The site on this DUF433 domain-containing protein poses a problem of mixed chemistry. Tryptophan, methionine and proline lie close to acidic side chains and exposed backbone, so a binder has to cover nonpolar surface while replacing the hydrogen bonds that the polar groups would otherwise make with water.

Target sequence: MLFTRQCAVRESEVESMAQRTVLRLGQHVVSDPEICGGSPTVAGTRVPVRVISGWWKAGMTLDEIMDGYPHLKPEQVTAALTYYFENREEIEREIEANSEAQWRRLTPVVEVVA

Starting antibody Fv: VH: QVQLQESGPGLVKPSETLSLTCTVSGGSINSDYFEWGWIRQPPGKGLEWIGSIYGSGITYYNPSLKSRVTISVDTSKNQFSLKMNSMTAADTAVYYCARIMYAIGPDDTPSYRHIFYYWGQGTLVTVSS VL: QSALTQPPSVSGAPGQRVAISCTGSSANIGAGNYVHWYQQLPRTAPKLLIYGSTNRRSGVPDRFSGSQSGTSASLVITGLQPEDEADYFCQSYDSSLKAAVFGTGTKVTVL

Predicted complex (target, then binder):
Amino acid sequence: MLFTRQCAVRESEVESMAQRTVLRLGQHVVSDPEICGGSPTVAGTRVPVRVISGWWKAGMTLDEIMDGYPHLKPEQVTAALTYYFENREEIEREIEANSEAQWRRLTPVVEVVA
Amino acid sequence: QVQLQESGPGLVKPSETLSLTCTVSGGSINSDYFEWGWIRQPPGKGLEWIGSIYGSGITYYNPSLKSRVTISVDTSKNQFSLKMNSMTAADTAVYYCARIMYAIGPDDTPSYRHIFYYWGQGTLVTVSS
Amino acid sequence: QSALTQPPSVSGAPGQRVAISCTGSSANIGAGNYVHWYQQLPRTAPKLLIYGSTNRRSGVPDRFSGSQSGTSASLVITGLQPEDEADYFCQSYDSSLKAAVFGTGTKVTVL
Repeated sequence: MLFTRQCAVRESEVESMAQRTVLRLGQHVVSDPEICGGSPTVAGTRVPVRVISGWWKAGMTLDEIMDGYPHLKPEQVTAALTYYFENREEIEREIEANSEAQWRRLTPVVEVVA
Repeated sequence: QVQLQESGPGLVKPSETLSLTCTVSGGSINSDYFEWGWIRQPPGKGLEWIGSIYGSGITYYNPSLKSRVTISVDTSKNQFSLKMNSMTAADTAVYYCARIMYAIGPDDTPSYRHIFYYWGQGTLVTVSS
Repeated sequence: QSALTQPPSVSGAPGQRVAISCTGSSANIGAGNYVHWYQQLPRTAPKLLIYGSTNRRSGVPDRFSGSQSGTSASLVITGLQPEDEADYFCQSYDSSLKAAVFGTGTKVTVL
């Protein structure tokens, strides 16, 4: 459940010297084809806009979202939400696609990694 | 803002079943985003995690209590519940419900787990004849 | 009994520094599991202060800080205030017990 809300590192793309284009989609929001399949993310992180938006939709306050992402600054979280509000149809499609895949694919336990 | 409130009997006879309900307000438990837990604290002692449930119905139990504990969710009432069989005097405690959080570490994975973020006010359950 | 051991009490005068240890084992803190800290004022529910060993919950003052090393963790309160008088519990996950586990608790007294 929790594991699939975050995107995994794409190991097979690490050694590629192929040029890629990181698109700036808004303040603190980018699309990098090497990160989350190009989904909008917070720049410099692997945190997708769809995940932050999902927590907000589920009723989390800004303080709760900030506590869920202690390495992010307030301007990064609010920028992700701003992108979501400006691009609702796009992000809603991503939320739905990842929500269904999540519950069908996972066992409910994510072991703590030492 | 999410708030949690425990309800149920304050007195239970030995060998009987405890039944507690946690009512959630200011948010929905019919979501896969939140884990909901039960914790107890015997008078003057420390805290013990009993178990937890997701809105999907997936449950986790403290193995030391699993044989006599059932946690369930009722999405229509926005509630989740605890049943604990075969109560004894050692089960006398304040019982808390809680919303459990995870947080994302610097590697952008959910590395901070099992965080008891919101707590109800607690309800004392005394096991006595 | 408890998988996490804390001193029963610590004390300090207003403005002083106190530290609370949380000693675990290779099955919990030593397995790389993070430590969370809770403050419990008299006859109230615990409140989260620190999570992931070092992160302050939103709204918690800077005078609270946490750290983790080896099989142990520590909560430090600097600039001790009268309202800091409370019980403090550490908490982690124990991989052997497959359960969240709480420390034995420490009473902080402000002199």

All structures here, and the effects of all replacements, are computed rather than measured. Numbering is sequential along each chain and follows no antibody scheme. Binder residues are marked heavy or light, and unmarked residues belong to the target.

At the start, heavy Y33 and heavy F34 in CDR-H1 cover the patch around W55 and M60. In CDR-H3, heavy R99 forms a salt bridge with E64, heavy Y117 hydrogen-bonds to D67, and the backbone of heavy I104 pairs with that of G68. Light Y51 rests against D67 and P70.

## Candidate 1: the heavy loops and CDR-L2

For the heavy D32→E + heavy S56→N + heavy Y118→E + light R56→Q variant, the predicted strength of binding grows. The pose shifts, and heavy E32 lies against Q102 and W103, whereas the aspartate lay against M1. Heavy N56 also reaches W103, heavy M101 gains W55, and heavy Y102 gains L106.

Heavy E118 gives up a hydrogen bond to E64 and puts a like charge beside it, while light position 56 stays peripheral. The new packing plausibly outweighs that repulsion, though no single replacement can be credited. This candidate becomes the current lead.

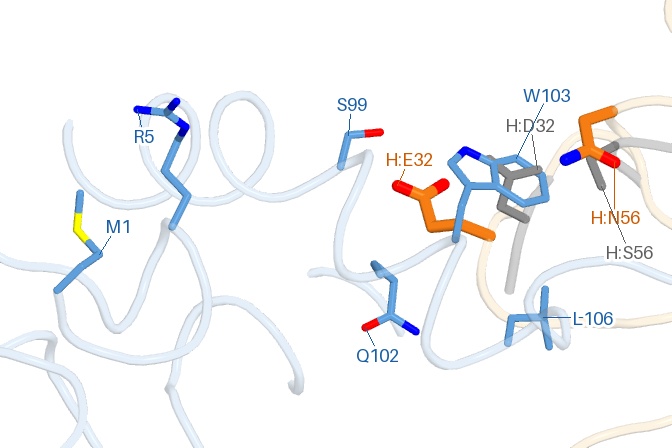
Heavy D32→E and heavy S56→N near M1, Q102 and W103, with old side chains gray, new ones orange and target residues blue. The close-ups each come from a single predicted structure, whose polar contacts are dashed; the description keeps to bonds found in a majority of the models.

## Candidate 2: neighbours in CDR-H1

The binder is altered by heavy E32→D + heavy Y33→L, and its predicted grip on the target loosens. The shorter acid leaves Q102 and W103 for a salt bridge with R5. The leucine keeps G54 and W55 but likewise trades Q102 for R5, and CDR-H3 loses contacts with L106. The new salt bridge appears not to repay this retreat from the helix carrying Q102 and L106. Neither replacement is kept.

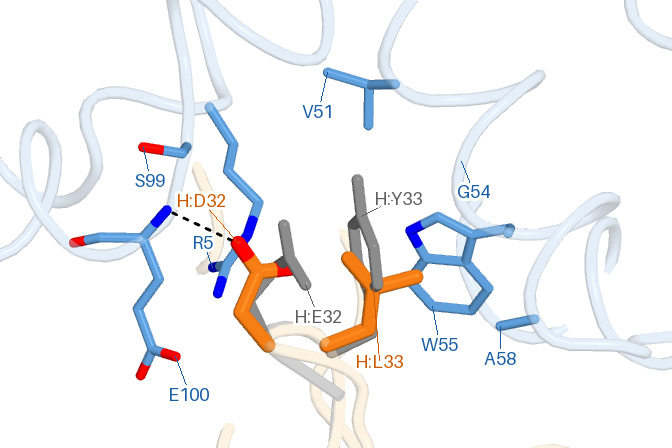
Heavy E32→D and heavy Y33→L with R5, G54 and W55.

## Candidate 3: CDR-H1 and CDR-H2

Here heavy E32→G + heavy Y33→E + heavy F34→L + heavy Y54→F lowers predicted binding. Glycine has no side chain to lay against W103, heavy L34 loses W55, and heavy F54 loses both W103 and the hydrogen bond to the L106 backbone. Heavy E33 does hydrogen-bond to W55 and Q102, but thinner cover over the two tryptophans may cost more than those bonds return. The current lead stands.

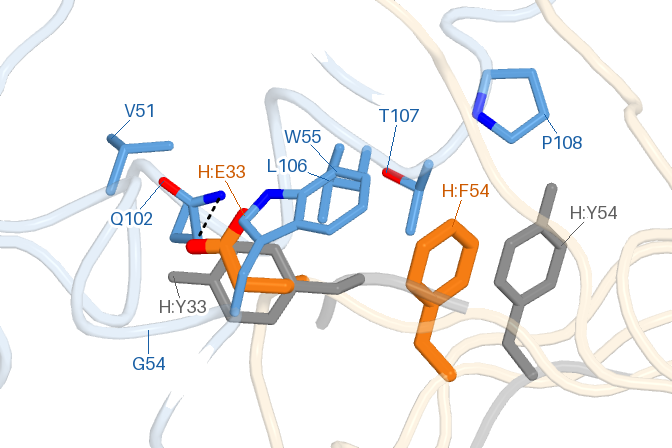
Heavy Y33→E and heavy Y54→F with W55, Q102, L106 and T107.

## Candidate 4: heavy-chain rings

Following heavy F34→M + heavy T59→W + heavy Y60→F + heavy Y112→T, modelled binding is greatly reduced. The methionine keeps A58 and M60 but loses W55. Heavy W59 and heavy F60 meet V113 and V110 near the target's C-terminus, while heavy T112 finds no lasting partner.

The pose moves, separating heavy R99 from M60 and breaking a hydrogen bond from light S58 to D63. Contact with the tail seems a poor exchange for these central ones, and the candidate is dropped.

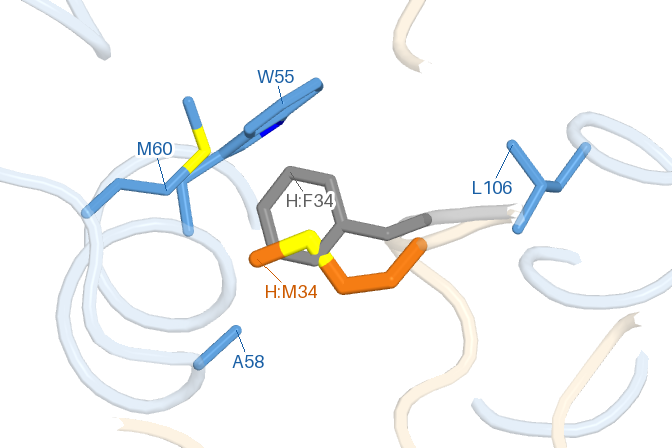
Heavy F34→M with W55, A58 and M60.

## Candidate 5: CDR-H3 and CDR-L2

The binder bearing heavy I104→F + light N55→Y + light Q56→R is predicted to stick to the target better than the current lead. Where the isoleucine packed only against Y69, heavy F104 reaches W55, Y69, R105 and L106, and keeps the backbone bond to G68. Its broad ring seems suited to bridging these separate stretches of the target. Nearby, heavy P106 gains a backbone bond to R46, and heavy D108 a hydrogen bond to Y69.

Light Y55 stays on P70 and adds a hydrogen bond to H71, so it may share the credit. Light R56, the starting residue restored, only grazes D67. All three replacements are carried forward.

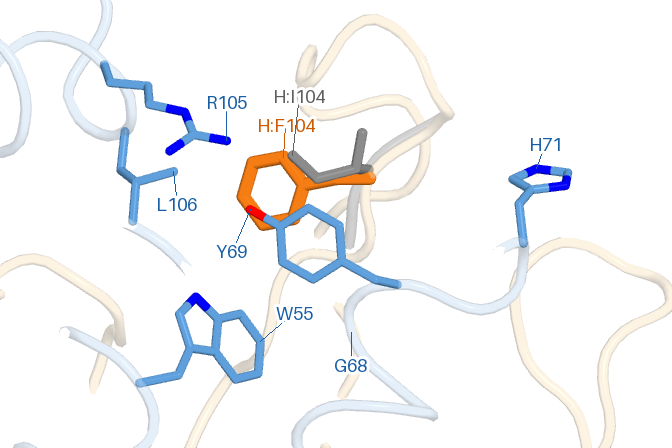
Heavy I104→F among W55, G68, Y69, R105 and L106.

## Candidate 6: CDR-H1 and CDR-H3

For the heavy E32→Y + heavy F34→L + heavy Y102→W + heavy P106→D variant, the computed strength of binding shrinks. The larger heavy Y32 and heavy W102 find no new partners, and heavy L34 again loses W55. Heavy D106 keeps the backbone bond to R46 but moves from H71 to T45, while heavy M101 leaves G68. Removing the proline may make the loop less rigid. The current lead is unchanged.

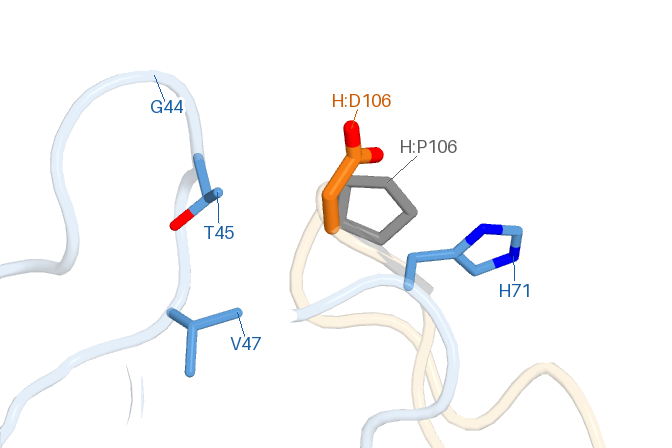
Heavy P106→D with T45, V47 and H71.

## Candidate 7: light-chain tyrosines

The binder is altered by light Y51→Q + light Y55→L, which loosens its modelled grip. In the framework, light Q51 still bonds to the D67 backbone but no longer packs against D67 or P70. Light L55 retains P70 but cannot hydrogen-bond to H71. The salt bridge from heavy R99 to E64 also goes. Each new residue does only part of a tyrosine's job, suggesting that this edge favors a ring and a polar group together. Both tyrosines stay.

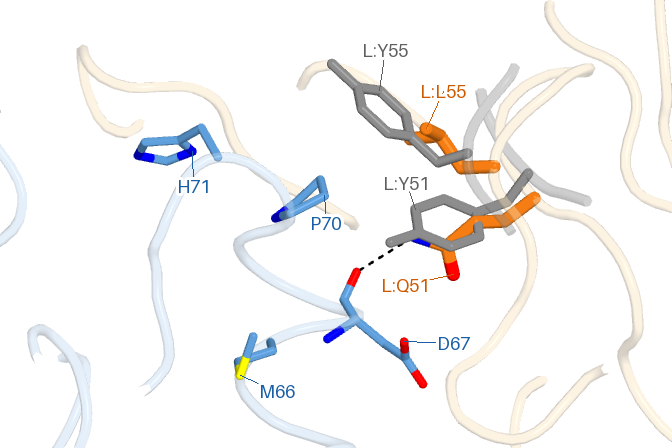
Light Y51→Q and light Y55→L with D67, P70 and H71.

## Candidate 8: along CDR-H3

Here heavy R99→I + heavy A103→V + heavy D107→G sharply lowers predicted binding. The isoleucine still touches M60 but cannot pair with the charge of E64. The valine adds P70 to its contact with G68, and the glycine backbone bonds to Q6. As the pose shifts, CDR-H1 loses its packing against Q102. The missing salt bridge and the extra bulk beside G68 are both plausible causes. None of this is kept.

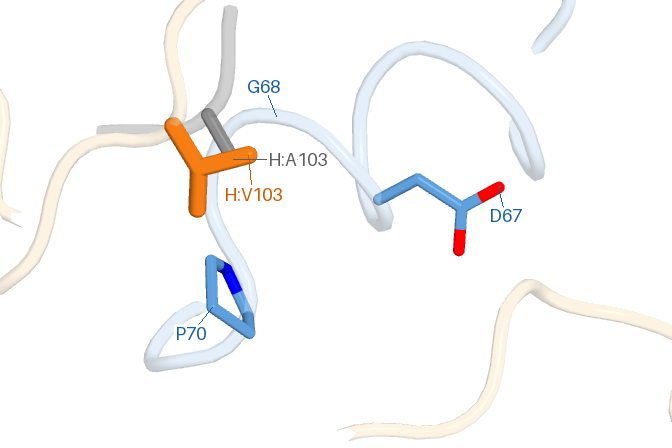
Heavy A103→V with D67, G68 and P70.

## Candidate 9: the interface rim

Following heavy E32→I + heavy G55→A + light R56→Y, computed binding is reduced. Heavy I32 keeps Q102 and W103 and adds L106, although heavy Y33 slips off Q102. Heavy A55 and light Y56 only brush the target, as their predecessors do. These small differences do not clearly explain the result. The current lead holds.

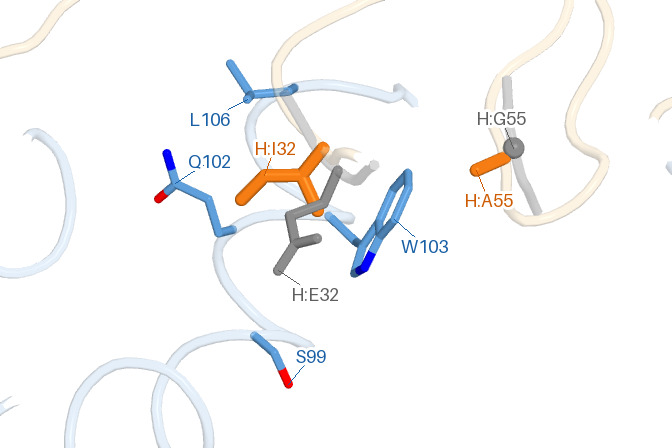
Heavy E32→I and heavy G55→A with Q102, W103 and L106.

## Candidate 10: charges in CDR-H3

The binder bearing heavy F104→E + heavy Y117→R is expected to stick far worse than the current lead. Heavy E104 keeps G68 and Y69 and forms a salt bridge with R5, but gives up W55, R105 and L106. Heavy R117 forms salt bridges with E64 and D67. The binder repositions, and heavy M101 loses W55 and G68. Charges are costly to strip of water, and these new pairs apparently cannot replace the aromatic packing. Both rings are retained.

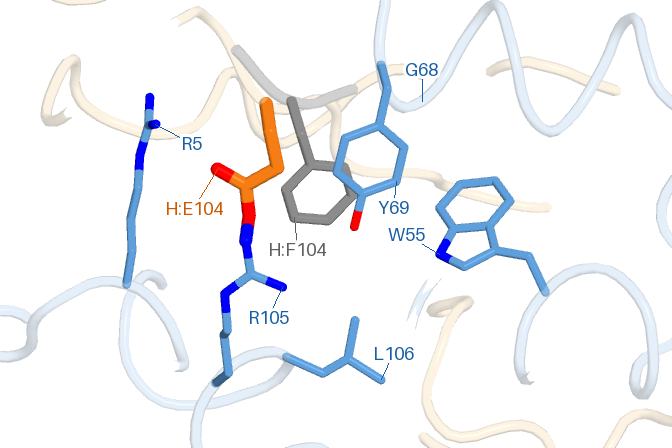
Heavy F104→E with R5, W55, Y69, R105 and L106.

## Candidate 11: CDR-H3 and heavy position 34

For the heavy F34→L + heavy Y102→W + heavy P106→D + heavy D107→E variant, predicted binding strength shrinks. The leucine once more misses W55, and the tryptophan simply stays on L106. This time heavy D106 loses the backbone bond to R46, and heavy F104 comes off L106. Heavy E107 bonds through its backbone to Q6 and heavy D108 pairs with R46, seemingly too little compensation. Three replacements are shared with candidate 6, so their effects remain entangled. The candidate is set aside.

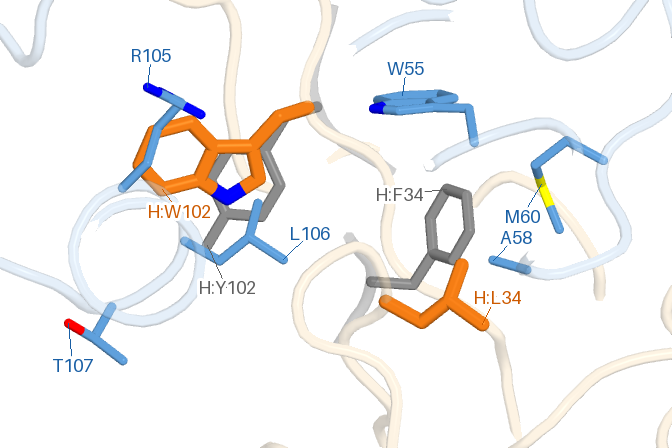
Heavy F34→L and heavy Y102→W with W55, M60 and L106.

## Candidate 12: three heavy loops

The binder is altered by heavy G27→W + heavy Y60→V + heavy D107→Q + heavy D108→W. Its predicted grip loosens greatly, and it cannot be placed reliably enough to read new contacts. In the current lead, the first three positions hardly meet the target, whereas heavy D108 packs against V47 and P48, bonds to Y69 and pairs with R105. Putting a bulky indole into that polar network is a reasonable, unproven suspect. Nothing is carried forward.

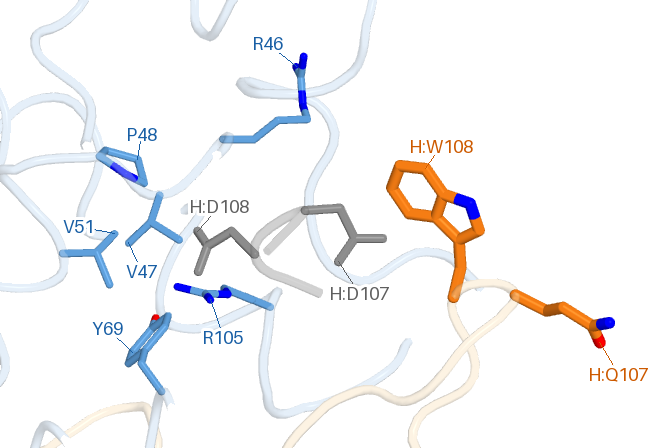
Heavy D107→Q and heavy D108→W, laid onto the current lead's pose, with R46, V47, Y69 and R105.

## Candidate 13: CDR-H1 and CDR-L2

Here heavy E32→D + light R57→Y greatly lowers modelled binding. One methylene shorter, heavy D32 keeps W103 but loses Q102, as it also does in candidate 2. Light Y57 settles against D67, which the arginine only skims. Reach at heavy position 32 may matter, but the contacts do not account for so large a drop. The current lead remains.

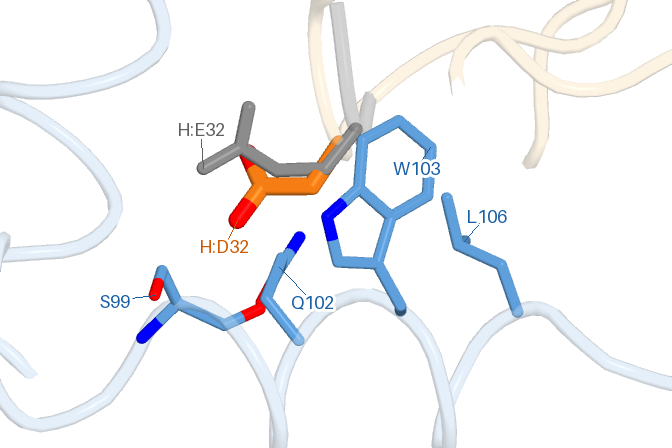
Heavy E32→D with S99, Q102 and W103.

## Candidate 14: heavy positions 28 and 117

Following heavy S28→A + heavy Y117→N, predicted binding is much reduced. Heavy position 28 scarcely touches A58 either way. The short heavy N117 loses the tyrosine's packing against E64 and D67 and its hydrogen bond to D67. Heavy R99 and heavy M101 shed the same packing as in candidate 10, suggesting that the tyrosine also helps seat its neighbours. Neither replacement is adopted.

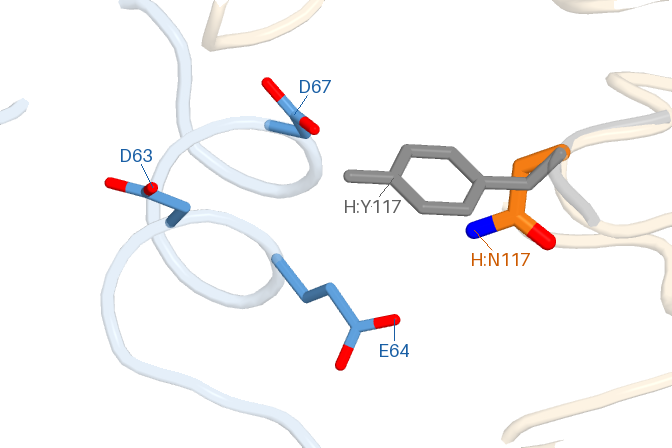
Heavy Y117→N with D63, E64 and D67.

## Candidate 15: heavy-chain tyrosines

The binder bearing heavy Y33→L + heavy Y54→F is predicted to stick better than the current lead. Heavy L33 keeps W55 while releasing G54 and Q102. Heavy F54 still lies on L106 and T107, without the hydrogen bond to the L106 backbone. Heavy P110 gains L106, and heavy D108 loses its backbone bond to R105.

Nonpolar contact appears sufficient at both replaced positions, though the contacts do not fully explain the gain. Each replacement also occurs in a losing candidate (2 or 3), so accompanying changes or the background evidently matter. The pair is carried into the current lead.

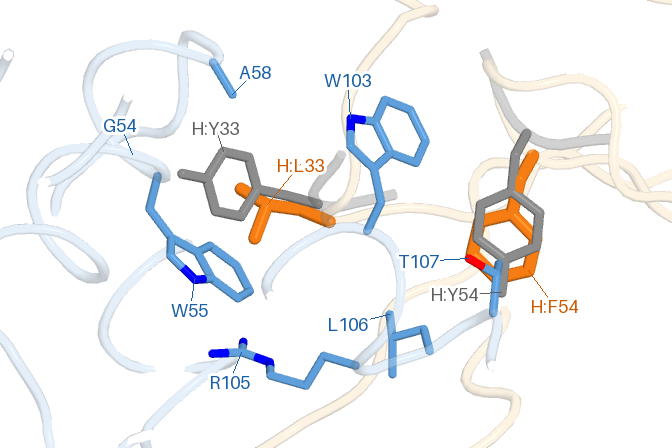
Heavy Y33→L and heavy Y54→F with G54, W55, L106 and T107.

## Candidate 16: CDR-H3 and the light chain

For the heavy Y102→N + light Y51→Q + light R57→Y variant, the computed strength of binding shrinks sharply. No dependable pose emerges, so only the old contacts offer clues: one ring is removed from L106, and another from D67 and P70. Both light replacements also occur in earlier losing candidates, but neither is tested alone. The candidate is dropped.

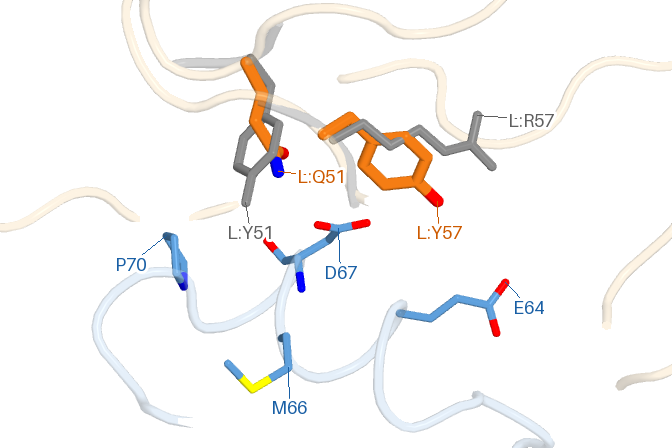
Light Y51→Q and light R57→Y, laid onto the current lead's pose, with E64, D67 and P70.

## The resulting design

Candidate 15 is the overall best and is predicted to bind far better than the start. It carries heavy D32→E + heavy Y33→L + heavy Y54→F + heavy S56→N + heavy I104→F + heavy Y118→E + light N55→Y.

Final sequence: VH: QVQLQESGPGLVKPSETLSLTCTVSGGSINSELFEWGWIRQPPGKGLEWIGSIFGNGITYYNPSLKSRVTISVDTSKNQFSLKMNSMTAADTAVYYCARIMYAFGPDDTPSYRHIFYEWGQGTLVTVSS VL: QSALTQPPSVSGAPGQRVAISCTGSSANIGAGNYVHWYQQLPRTAPKLLIYGSTYRRSGVPDRFSGSQSGTSASLVITGLQPEDEADYFCQSYDSSLKAAVFGTGTKVTVL

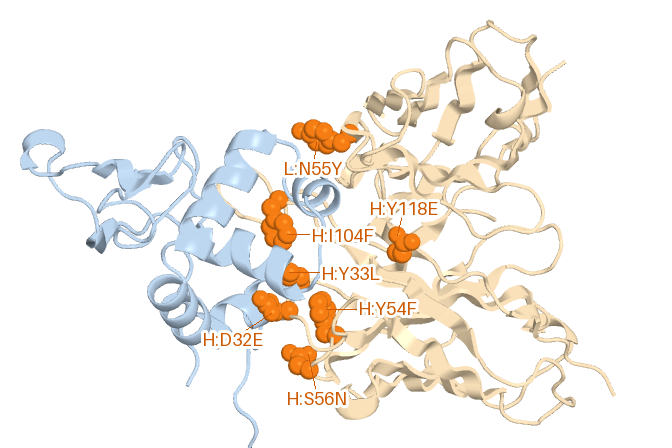
The whole final complex, with the target pale blue, the binder pale orange and side chains that differ from the start as orange spheres.

Because replacements come in groups, preferences at single positions are inferences. The predictions favor nonpolar cover over W55, M60 and L106, with phenylalanine at heavy positions 34, 54 and 104, supported by heavy L33, heavy M101 and heavy Y102. Along the stretch from E64 to H71, they favor tyrosines that both pack and hydrogen-bond, at heavy position 117 and light positions 51 and 55. They also favor heavy E32 against Q102 and W103, salt bridges from heavy R99 to E64 and from heavy D108 to R105, and a CDR-H3 backbone paired with G68 and R46.

The changes to avoid, by the same predictions, are shortening or otherwise replacing heavy E32, removing the ring of heavy F34, disturbing those salt bridges, and exchanging heavy F104 or the hydrogen-bonding tyrosines for charged or smaller side chains. New salt bridges are not favored when they come at the expense of packing.